Mutations in a nanobody against ribosome maturation factor RimM

The target was ribosome maturation factor RimM from Lactobacillales, with this sequence: MEYFDVGKIVNTQGLKGELRVQPITDFPDQRFKKGEKVTAFLKDGKTVELEVDGKRKHKNFVLIHFKGLDSINDVTFLKPSILKITREQQENLELDPDTYFYHEIIGLDVFKENGELVGTVKDIMELGPNDVWVVKRNNQPDLLLPKIDDVIKNVDLKNHKIIVDVLEGLE

The starting nanobody, numbered sequentially like the target, was: EVQLVESGGGLVQPGRSLTLSCAASGFISSDDVMGWYRQAPGKQRELVAAIIGGYAGYADSVKGRFTISRDNAKNSIYLQMNSLRPEDTALYYCAAFLLPTLYQYWGQGTQVTVSS

Backbone model:
């Protein structure tokens, strides 16, 4: 079974079971969100299956709490360890149609369904339940595309393009 | 059909505040995207702030100084501009992007001039 490193448990934090994790992944918000499962690889070669139930930022670390491990005494054995995910977990995250990383979307070309180039994604605004993709256009104001199925029809990361359904102006 | 009318622009000194208003006629849902853009002389129109529902976002150049808000009962959005700088001088436009096809409506703009 193939594993990918996503973080390193480097220390405990406080008395309530939080752990200081140094992220190895470029996507710590996604990898360590509540409900995500990871495997801790201990120094002695044993593994422990863990489920994230809380996280918060702490400077250069992410503070992570795991389900059912509510005391420092429950988690001290986990330091040091390497947190890993399986190949299936990596592929499922990368293939989730509702989970796109900002770096994957910024810079993609945006086309209408008829093939007309609209512009290029320059930024993403987090506006509540849906992100808004900011599309720069040649000699036109930036277009604001809410990330919903009626607007974003297809995201083709392999070919670096997005297909959208938009009407511009007064038509 | 939607019409957008901006107001509240004017001449202000650097460091002062100004509130812009945009009144909409016609139906705009809380799920539609509304925003403020600005265009300085010789530059392209750029996004300043956007709002959908009760959630707001800002261009980096105005974060912490500007606040967009929305009053659905008055069918209006506002831009509170604090700590104004000469580089904020521009014609400010209200925009609405109506779902599902993001049909676009623009106001005529209101001038903000920041000068000592």
């Amino acid at each position: 079974m193939e594993y990918f490193d996503v973080g390193k448990i480097v220390n405990t934090q406080g008395l309530k079971g939080e752990l200081r994790v140094q992220p190895i992944t470029d996507f710590p918000d996604q990898r360590f969100k509540k409900g995500e499962k990871v495997t801790a690889f201990l120094k002695d070669g044993k593994t422990v299956e863990l489920e994230v139930d809380g996280k918060r930022k702490h400077k250069n670390f992410v503070l992570i709490h795991f389900k059912g491990l509510d005391s420092i005494n429950d988690v001290t054995f986990l330091k040091p360890s390497i947190l890993k995910i399986t190949r299936e977990q990596q592929e499922n995250l990368e293939l989730d149609p509702d989970t796109y990383f900002y770096h994957e979307i910024i810079g993609l070309d945006v086309f209408k369904e008829n093939g007309e180039l609209v512009g290029t994604v320059k930024d993403i605004m987090e506006l509540g339940p849906n992100d808004v993709w900011v599309v720069k256009r040649n000699n036109q104001p930036d277009l604001l595309l809410p990330k919903i199925d009626d607007v974003i029809k297809n995201v083709d990361l392999k070919n670096h393009k997005i297909i959208v359904d938009v009407l511009e102006g007064l038509e | 059909e939607v019409q957008l009318v901006e107001s509240g622009g004017g001449l202000v000194q650097p460091g002062r505040s100004l509130t812009l208003s945009c009144a909409a006629s016609g139906f705009i849902s809380s799920d539609d995207v509304m925003g403020w853009y600005r265009q300085a002389p010789g530059k392209q129109r750029e996004l300043v702030a956007a709002i959908i529902g009760g959630y707001a976002g800002y261009a980096d150049s105005v974060k912490g100084r500007f606040t967009i808000s929305r009053d659905n009962a008055k069918n209006s959005i506002y831009l509170q501009m604090n700590s104004l700088r000469p580089e904020d001088t521009a014609l400010y436009y209200c925009a609405a992007f109506l779902l599902p096809t993001l049909y676009q409506y623009w106001g005529q703009g209101t001038q903000v001039t920041v000068s000592s």

All structures and binding outcomes described here were predicted by computer, and none was measured.

Round 1 made T101→V and Q104→W in the nanobody's CDR3, and predicted affinity fell relative to the starting design, which remained the reference. T101 had shared a backbone hydrogen bond with target L167, while Q104 had only grazed the target. The variant could not be placed reliably, so its contacts offered no explanation.

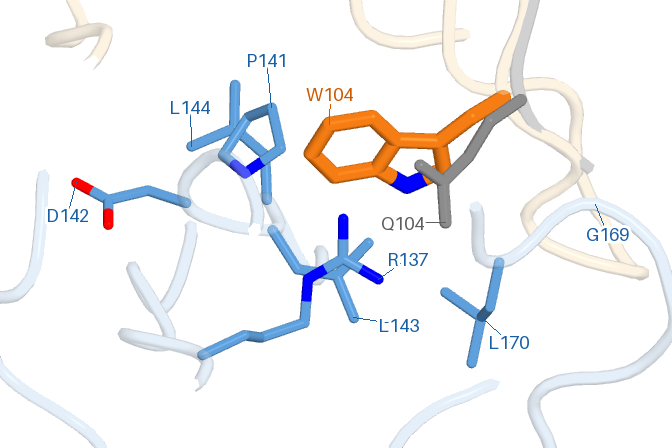
Q104→W near target L143, G169 and L170, with the old side chain gray, the new one orange and target residues blue. These views use one predicted model apiece and draw its polar contacts as dashes; the text counts only contacts that most of the models share.

Round 2 introduced L99→T and L102→K in CDR3, and predicted affinity rose sharply. L102 had rested against target L145, P146, V151 and V166. K102 kept the last two, reached target D150, formed a salt bridge with D165 and took over the backbone bond to L167. T99 retained target I148 and added D150. Lysine probably suited this site by combining a long hydrocarbon stem with a positive tip, although neither mutation was tested alone. Both entered the reference.

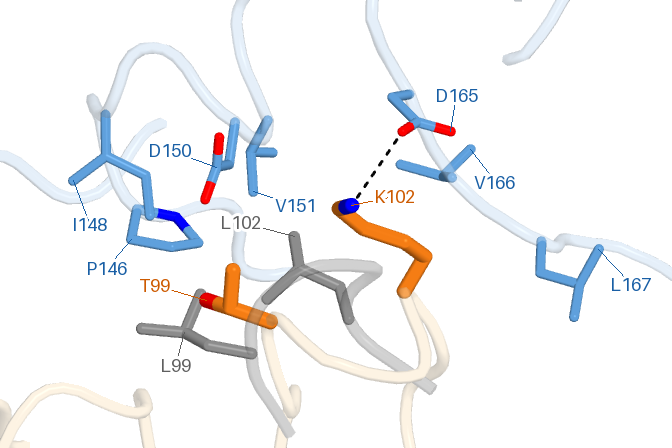
L99→T and L102→K among target I148, D150, V151, D165 and L167.

In round 3, V33→I in CDR1 and Y55→N in CDR2 underperformed in silico. I33 added target L145 to valine's contacts with V132, L144 and P146. N55 gave up target G128 and P129 but hydrogen-bonded to the backbone of L127. New contacts alone were thus no guarantee of improvement, and the reference stood.

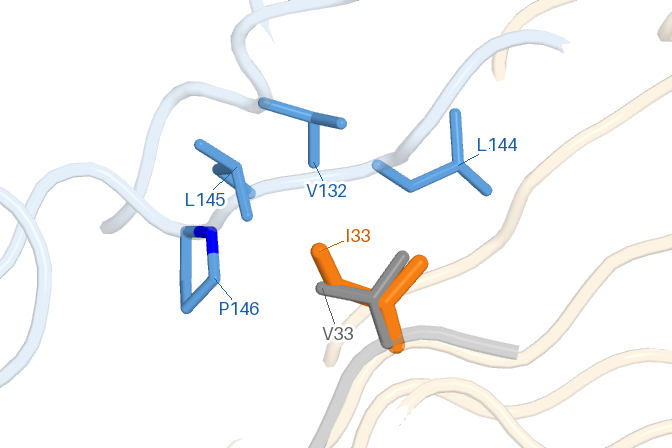
V33→I beside target V132, L144, L145 and P146.

Round 4 paired K102→A with Q104→M and was predicted to be strongly deleterious. No dependable pose emerged. In the reference, K102 had paired with target D165, and Q104 had hydrogen-bonded to the backbone of target D142 and L144. Alanine lacks the charge and methionine the amide, so both sets of polar interactions were probably forfeited.

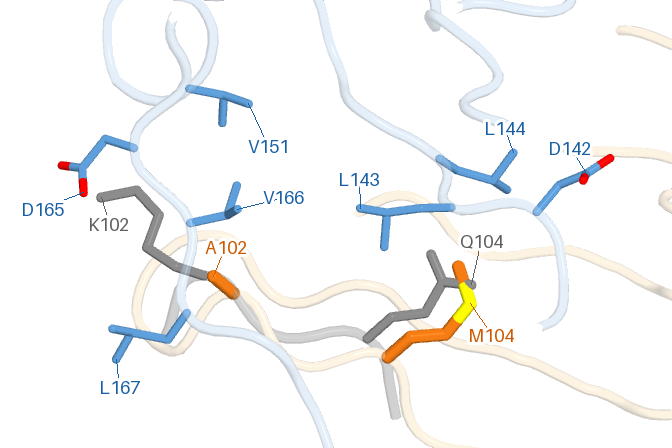
K102→A and Q104→M with target D142, L144, D165 and V166.

With G57→I in CDR2 and F97→I in CDR3, round 5 was far inferior by the score, and its binding position was uncertain. G57 had hardly met the target, whereas F97 had covered a hydrophobic patch of target L143, L144, L145, P146, V151 and V166. Losing that broad ring seemed the likelier cause.

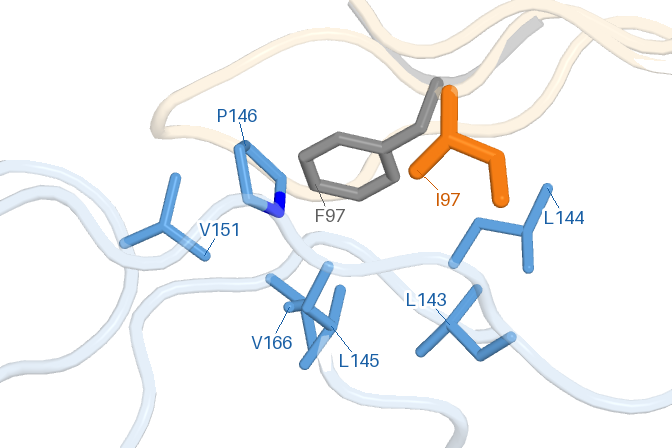
F97→I, laid onto the earlier design's pose, against target L143 to P146, V151 and V166.

Round 6 tried Y55→V and Y103→W, and predicted affinity fell. V55 held target L127 but no longer reached G128 or P129. In CDR3, W103 stayed on target L167 and exchanged L170 for E168. Moving a larger ring from a leucine toward an acid may have been a poor trade, though the two effects could not be separated.

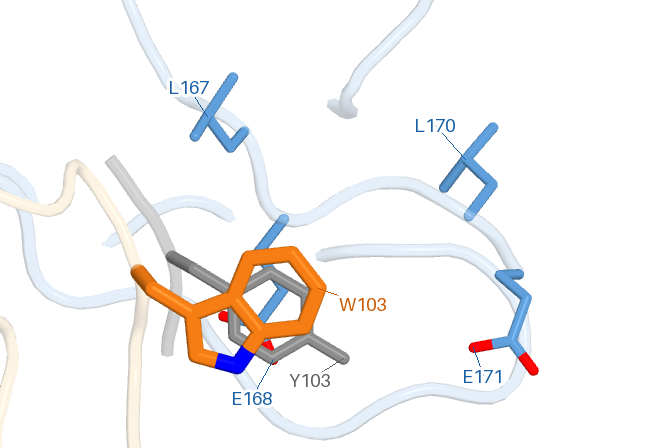
Y103→W near target L167, E168, L170 and E171.

Round 7 combined I52→S in CDR2 with F97→V and underperformed badly in silico. I52 had lain against target L127 and V132, so two hydrophobic side chains at the interface shrank together, and no trustworthy pose resulted. As in round 5, a small branched residue may have been unable to replace the ring of F97.

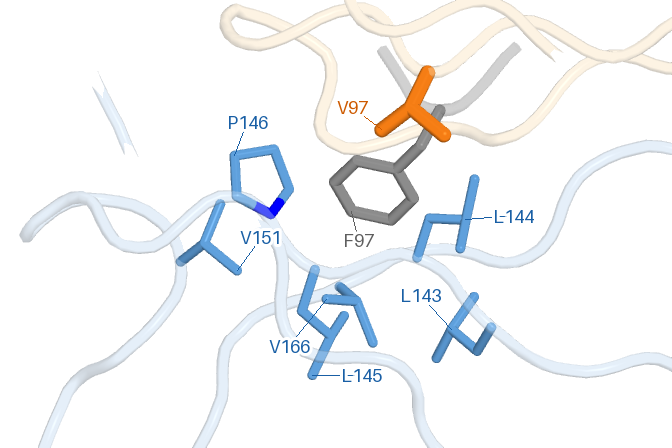
F97→V facing target L143 to P146, V151 and V166.

Round 8 joined I52→S to T101→S, a pair predicted to be deleterious. S52 kept target L127 but lost V132, while position 101 only brushed target L167 with either side chain. Nanobody K102 also came near the like charge of target K153. Reduced packing or repulsion could have contributed, and the round 2 design remained the reference.

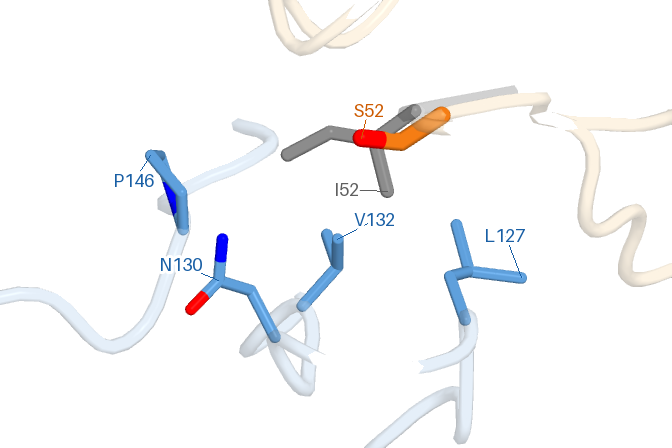
I52→S with target L127, N130, V132 and P146.

Round 9 made A50→L in CDR2 and K102→R, and predicted affinity fell steeply. L50 spread from target M125 onto L127, V132 and L144. R102 preserved the salt bridge to target D165 and the backbone bond to L167, but left D150 and V151. Leucine may have crowded the interface, or arginine may have fitted less well despite carrying the same charge.

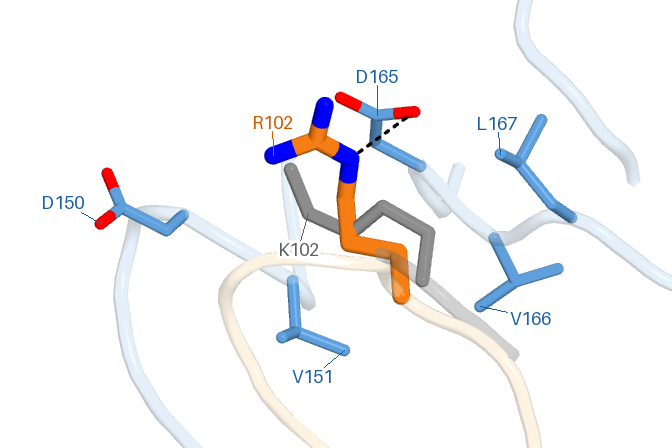
K102→R among target D150, V151, D165, V166 and L167.

The CDR2 mutations of round 10, Y55→G and Y58→R, were superior by the score and were carried into the reference. G55 surrendered nearly all of tyrosine's packing on the target's L127 to P129 loop, and R58, like Y58, merely skimmed target M125. Elsewhere, nanobody Y37 gained target P141, and nanobody I52 gained target P146. Contacts at the mutated sites did not explain the gain; glycine perhaps let CDR2 settle differently.

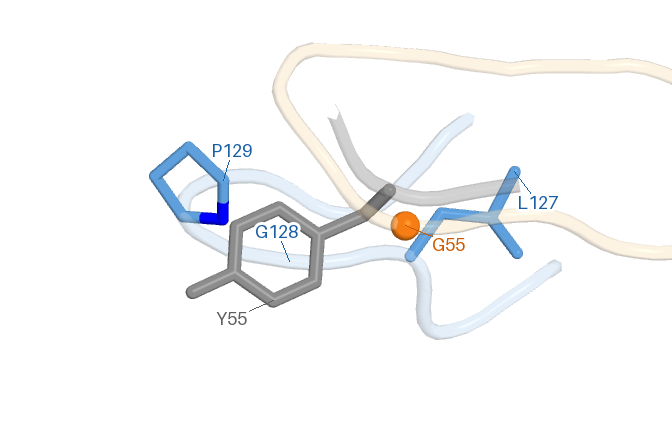
Y55→G beside target L127, G128 and P129.

Round 11 tested F97→Y and K102→P, which were predicted to be highly deleterious. Y97 still covered target L143 to P146 but lost V151 and V166. K102 had by now formed salt bridges with both target D150 and D165, whereas P102 scarcely reached the target. Nanobody Q104 also lost its bond to target D142, suggesting a wider disturbance of CDR3.

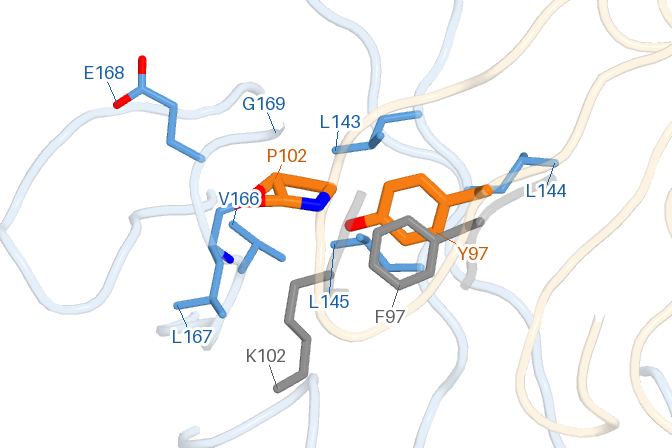
F97→Y and K102→P with target L143 to L145 and V166 to G169.

In round 12, G55→Y and T99→G gave a large fall in predicted affinity. The restored tyrosine again lay along target L127, G128 and P129, but G99 had no lasting contact where threonine had met target I148 and D150. Glycine may have loosened CDR3, and the tyrosine may itself have carried a cost.

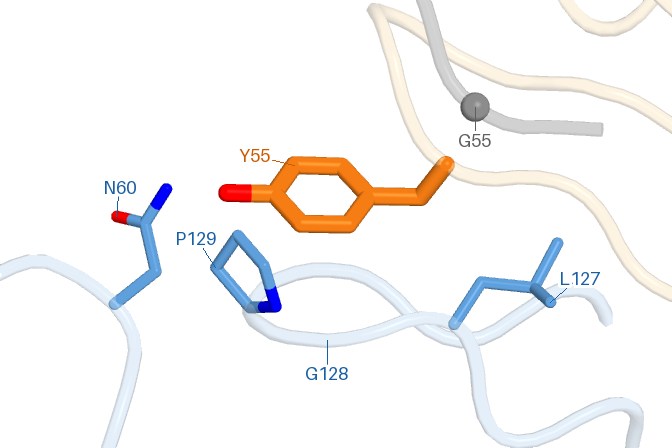
G55→Y near target N60, L127, G128 and P129.

Round 13, carrying V33→T and Y103→H, was markedly inferior by the score. T33 kept target V132 and L144 but lost P146, and position 103 shifted from target L167 to E168. Threonine resembles valine in shape but replaces a methyl with a hydroxyl, which plausibly suited these nonpolar neighbors poorly. Either loss of hydrophobic contact could have mattered.

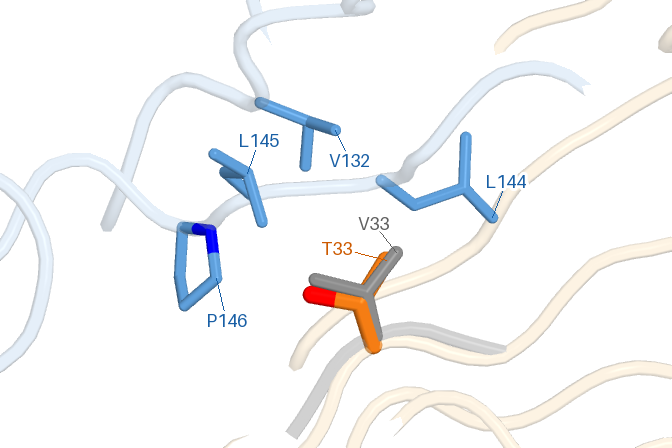
V33→T against target V132, L144, L145 and P146.

Round 14 brought V33→G and T99→D, and predicted affinity fell far below that of the reference. Without a credible pose, the reasons could only be inferred. Glycine removed the side chain that had met target V132, L144 and P146, while aspartate put a negative charge where threonine had touched target D150.

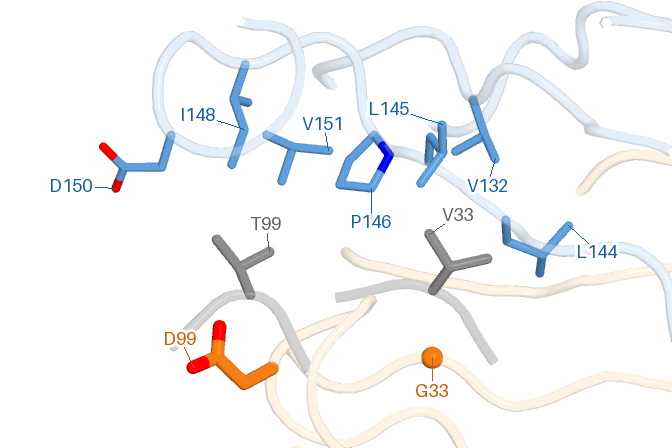
V33→G and T99→D with target V132, L144, P146, I148 and D150.

G55→L and T99→Y, in round 15, underperformed heavily in silico. L55 settled against target L127 and G128. Y99 kept threonine's partners, added target V151 and hydrogen-bonded to D150. However, nanobody K102 traded its salt bridge with target D150 for a bond to that residue's backbone, and the contacts gained in round 10 disappeared. The added bulk may have displaced more useful interactions.

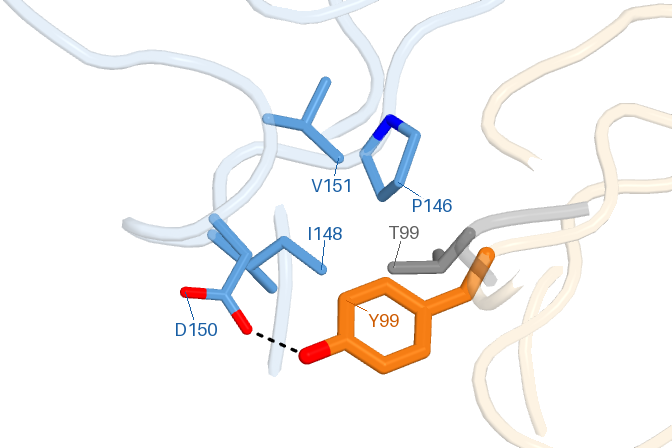
T99→Y beside target P146, I148, D150 and V151.

Round 16 changed two neighbors, K102→P and Y103→R, and was far inferior by the score. This time P102 retained target D165, V166 and the backbone bond to L167, but it could form no salt bridges. R103 left target L167 for G169. Both proline variants therefore pointed toward a role for lysine's charge, though neither isolated it.

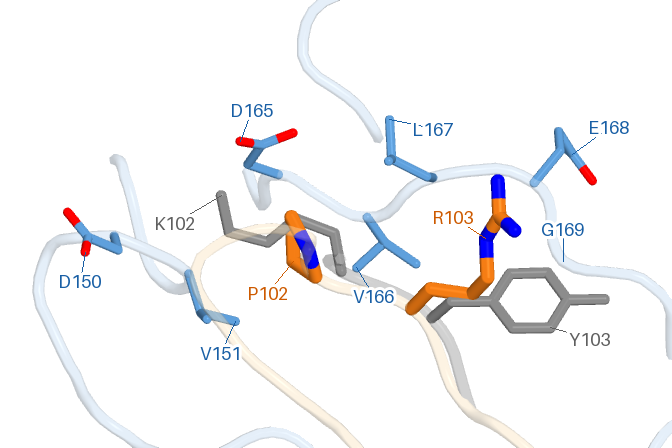
K102→P and Y103→R near target D150, D165, L167 and G169.

Round 17 placed I52→S and A56→S in CDR2, and predicted affinity rose. S52 exchanged packing on target L127, V132 and P146 for a hydrogen bond to the backbone of G128, while S56 came into firmer contact with target L127. Nanobody R58 gained a salt bridge to target D123 and packing on M125, although nanobody T99 lost target D150. After rounds 7 and 8, this suggested that the value of S52 depended on the surrounding sequence. Both serines joined the reference.

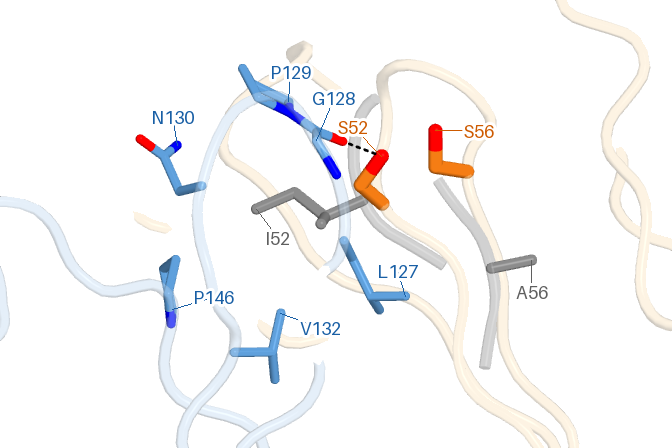
I52→S and A56→S along target L127 to N130, with V132 and P146.

In round 18, I51→L in CDR2 and Y103→L were predicted to be severely deleterious. Position 51 remained at the fringe of target L127, and L103 kept target L167 and E168 while adding G169, so local contacts explained little. Farther away, nanobody W106 gained target E171, but nanobody D31 lost target N130 and I148, and nanobody Y37 lost target P141, hinting at a shifted fit.

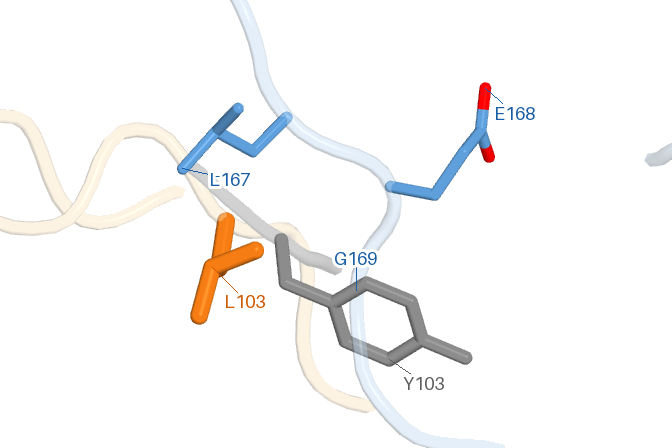
Y103→L with target L167, E168 and G169.

The best design overall was that of round 17, with a confidently modelled interface and a predicted affinity far above that of the start. It carried I52→S, Y55→G, A56→S, Y58→R, L99→T and L102→K, giving: EVQLVESGGGLVQPGRSLTLSCAASGFISSDDVMGWYRQAPGKQRELVAAISGGGSGRADSVKGRFTISRDNAKNSIYLQMNSLRPEDTALYYCAAFLTPTKYQYWGQGTQVTVSS

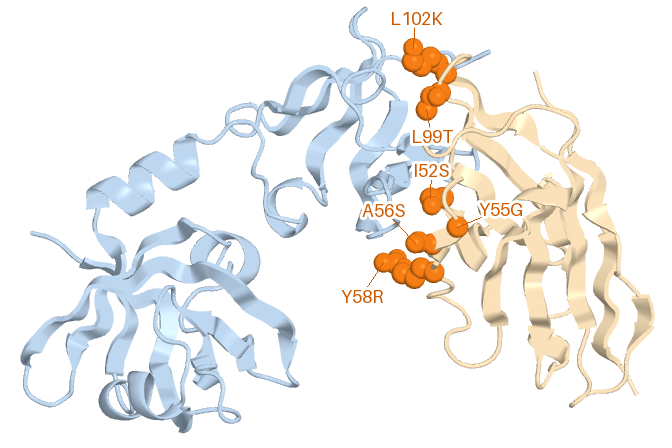
The whole final complex, with the target pale blue, the nanobody pale orange and side chains that differ from the start as orange spheres.

The predictions favored a hydrophobic center with well-placed polar groups around it. Nanobody F97 and V33 covered the target's L143 to P146 strand and its neighbors, supported by framework Y37, R45, L47 and W106, which were never varied. In CDR3, the favored set was lysine at 102 between target D150 and D165, a compact threonine at 99 beside target I148, tyrosine at 103 against target L167, and glutamine at 104 bonding to the target backbone. In CDR2, it was the combination of small residues at 52, 55 and 56 along the target loop at L127 and G128, with arginine at 58 reaching target D123.

The predictions disfavored variants that shrank F97, replaced V33, K102 or Y103, enlarged A50, or put glycine, an acid or a large ring at nanobody position 99. Because every round changed two residues, these preferences were better supported as combinations than as rules for single positions.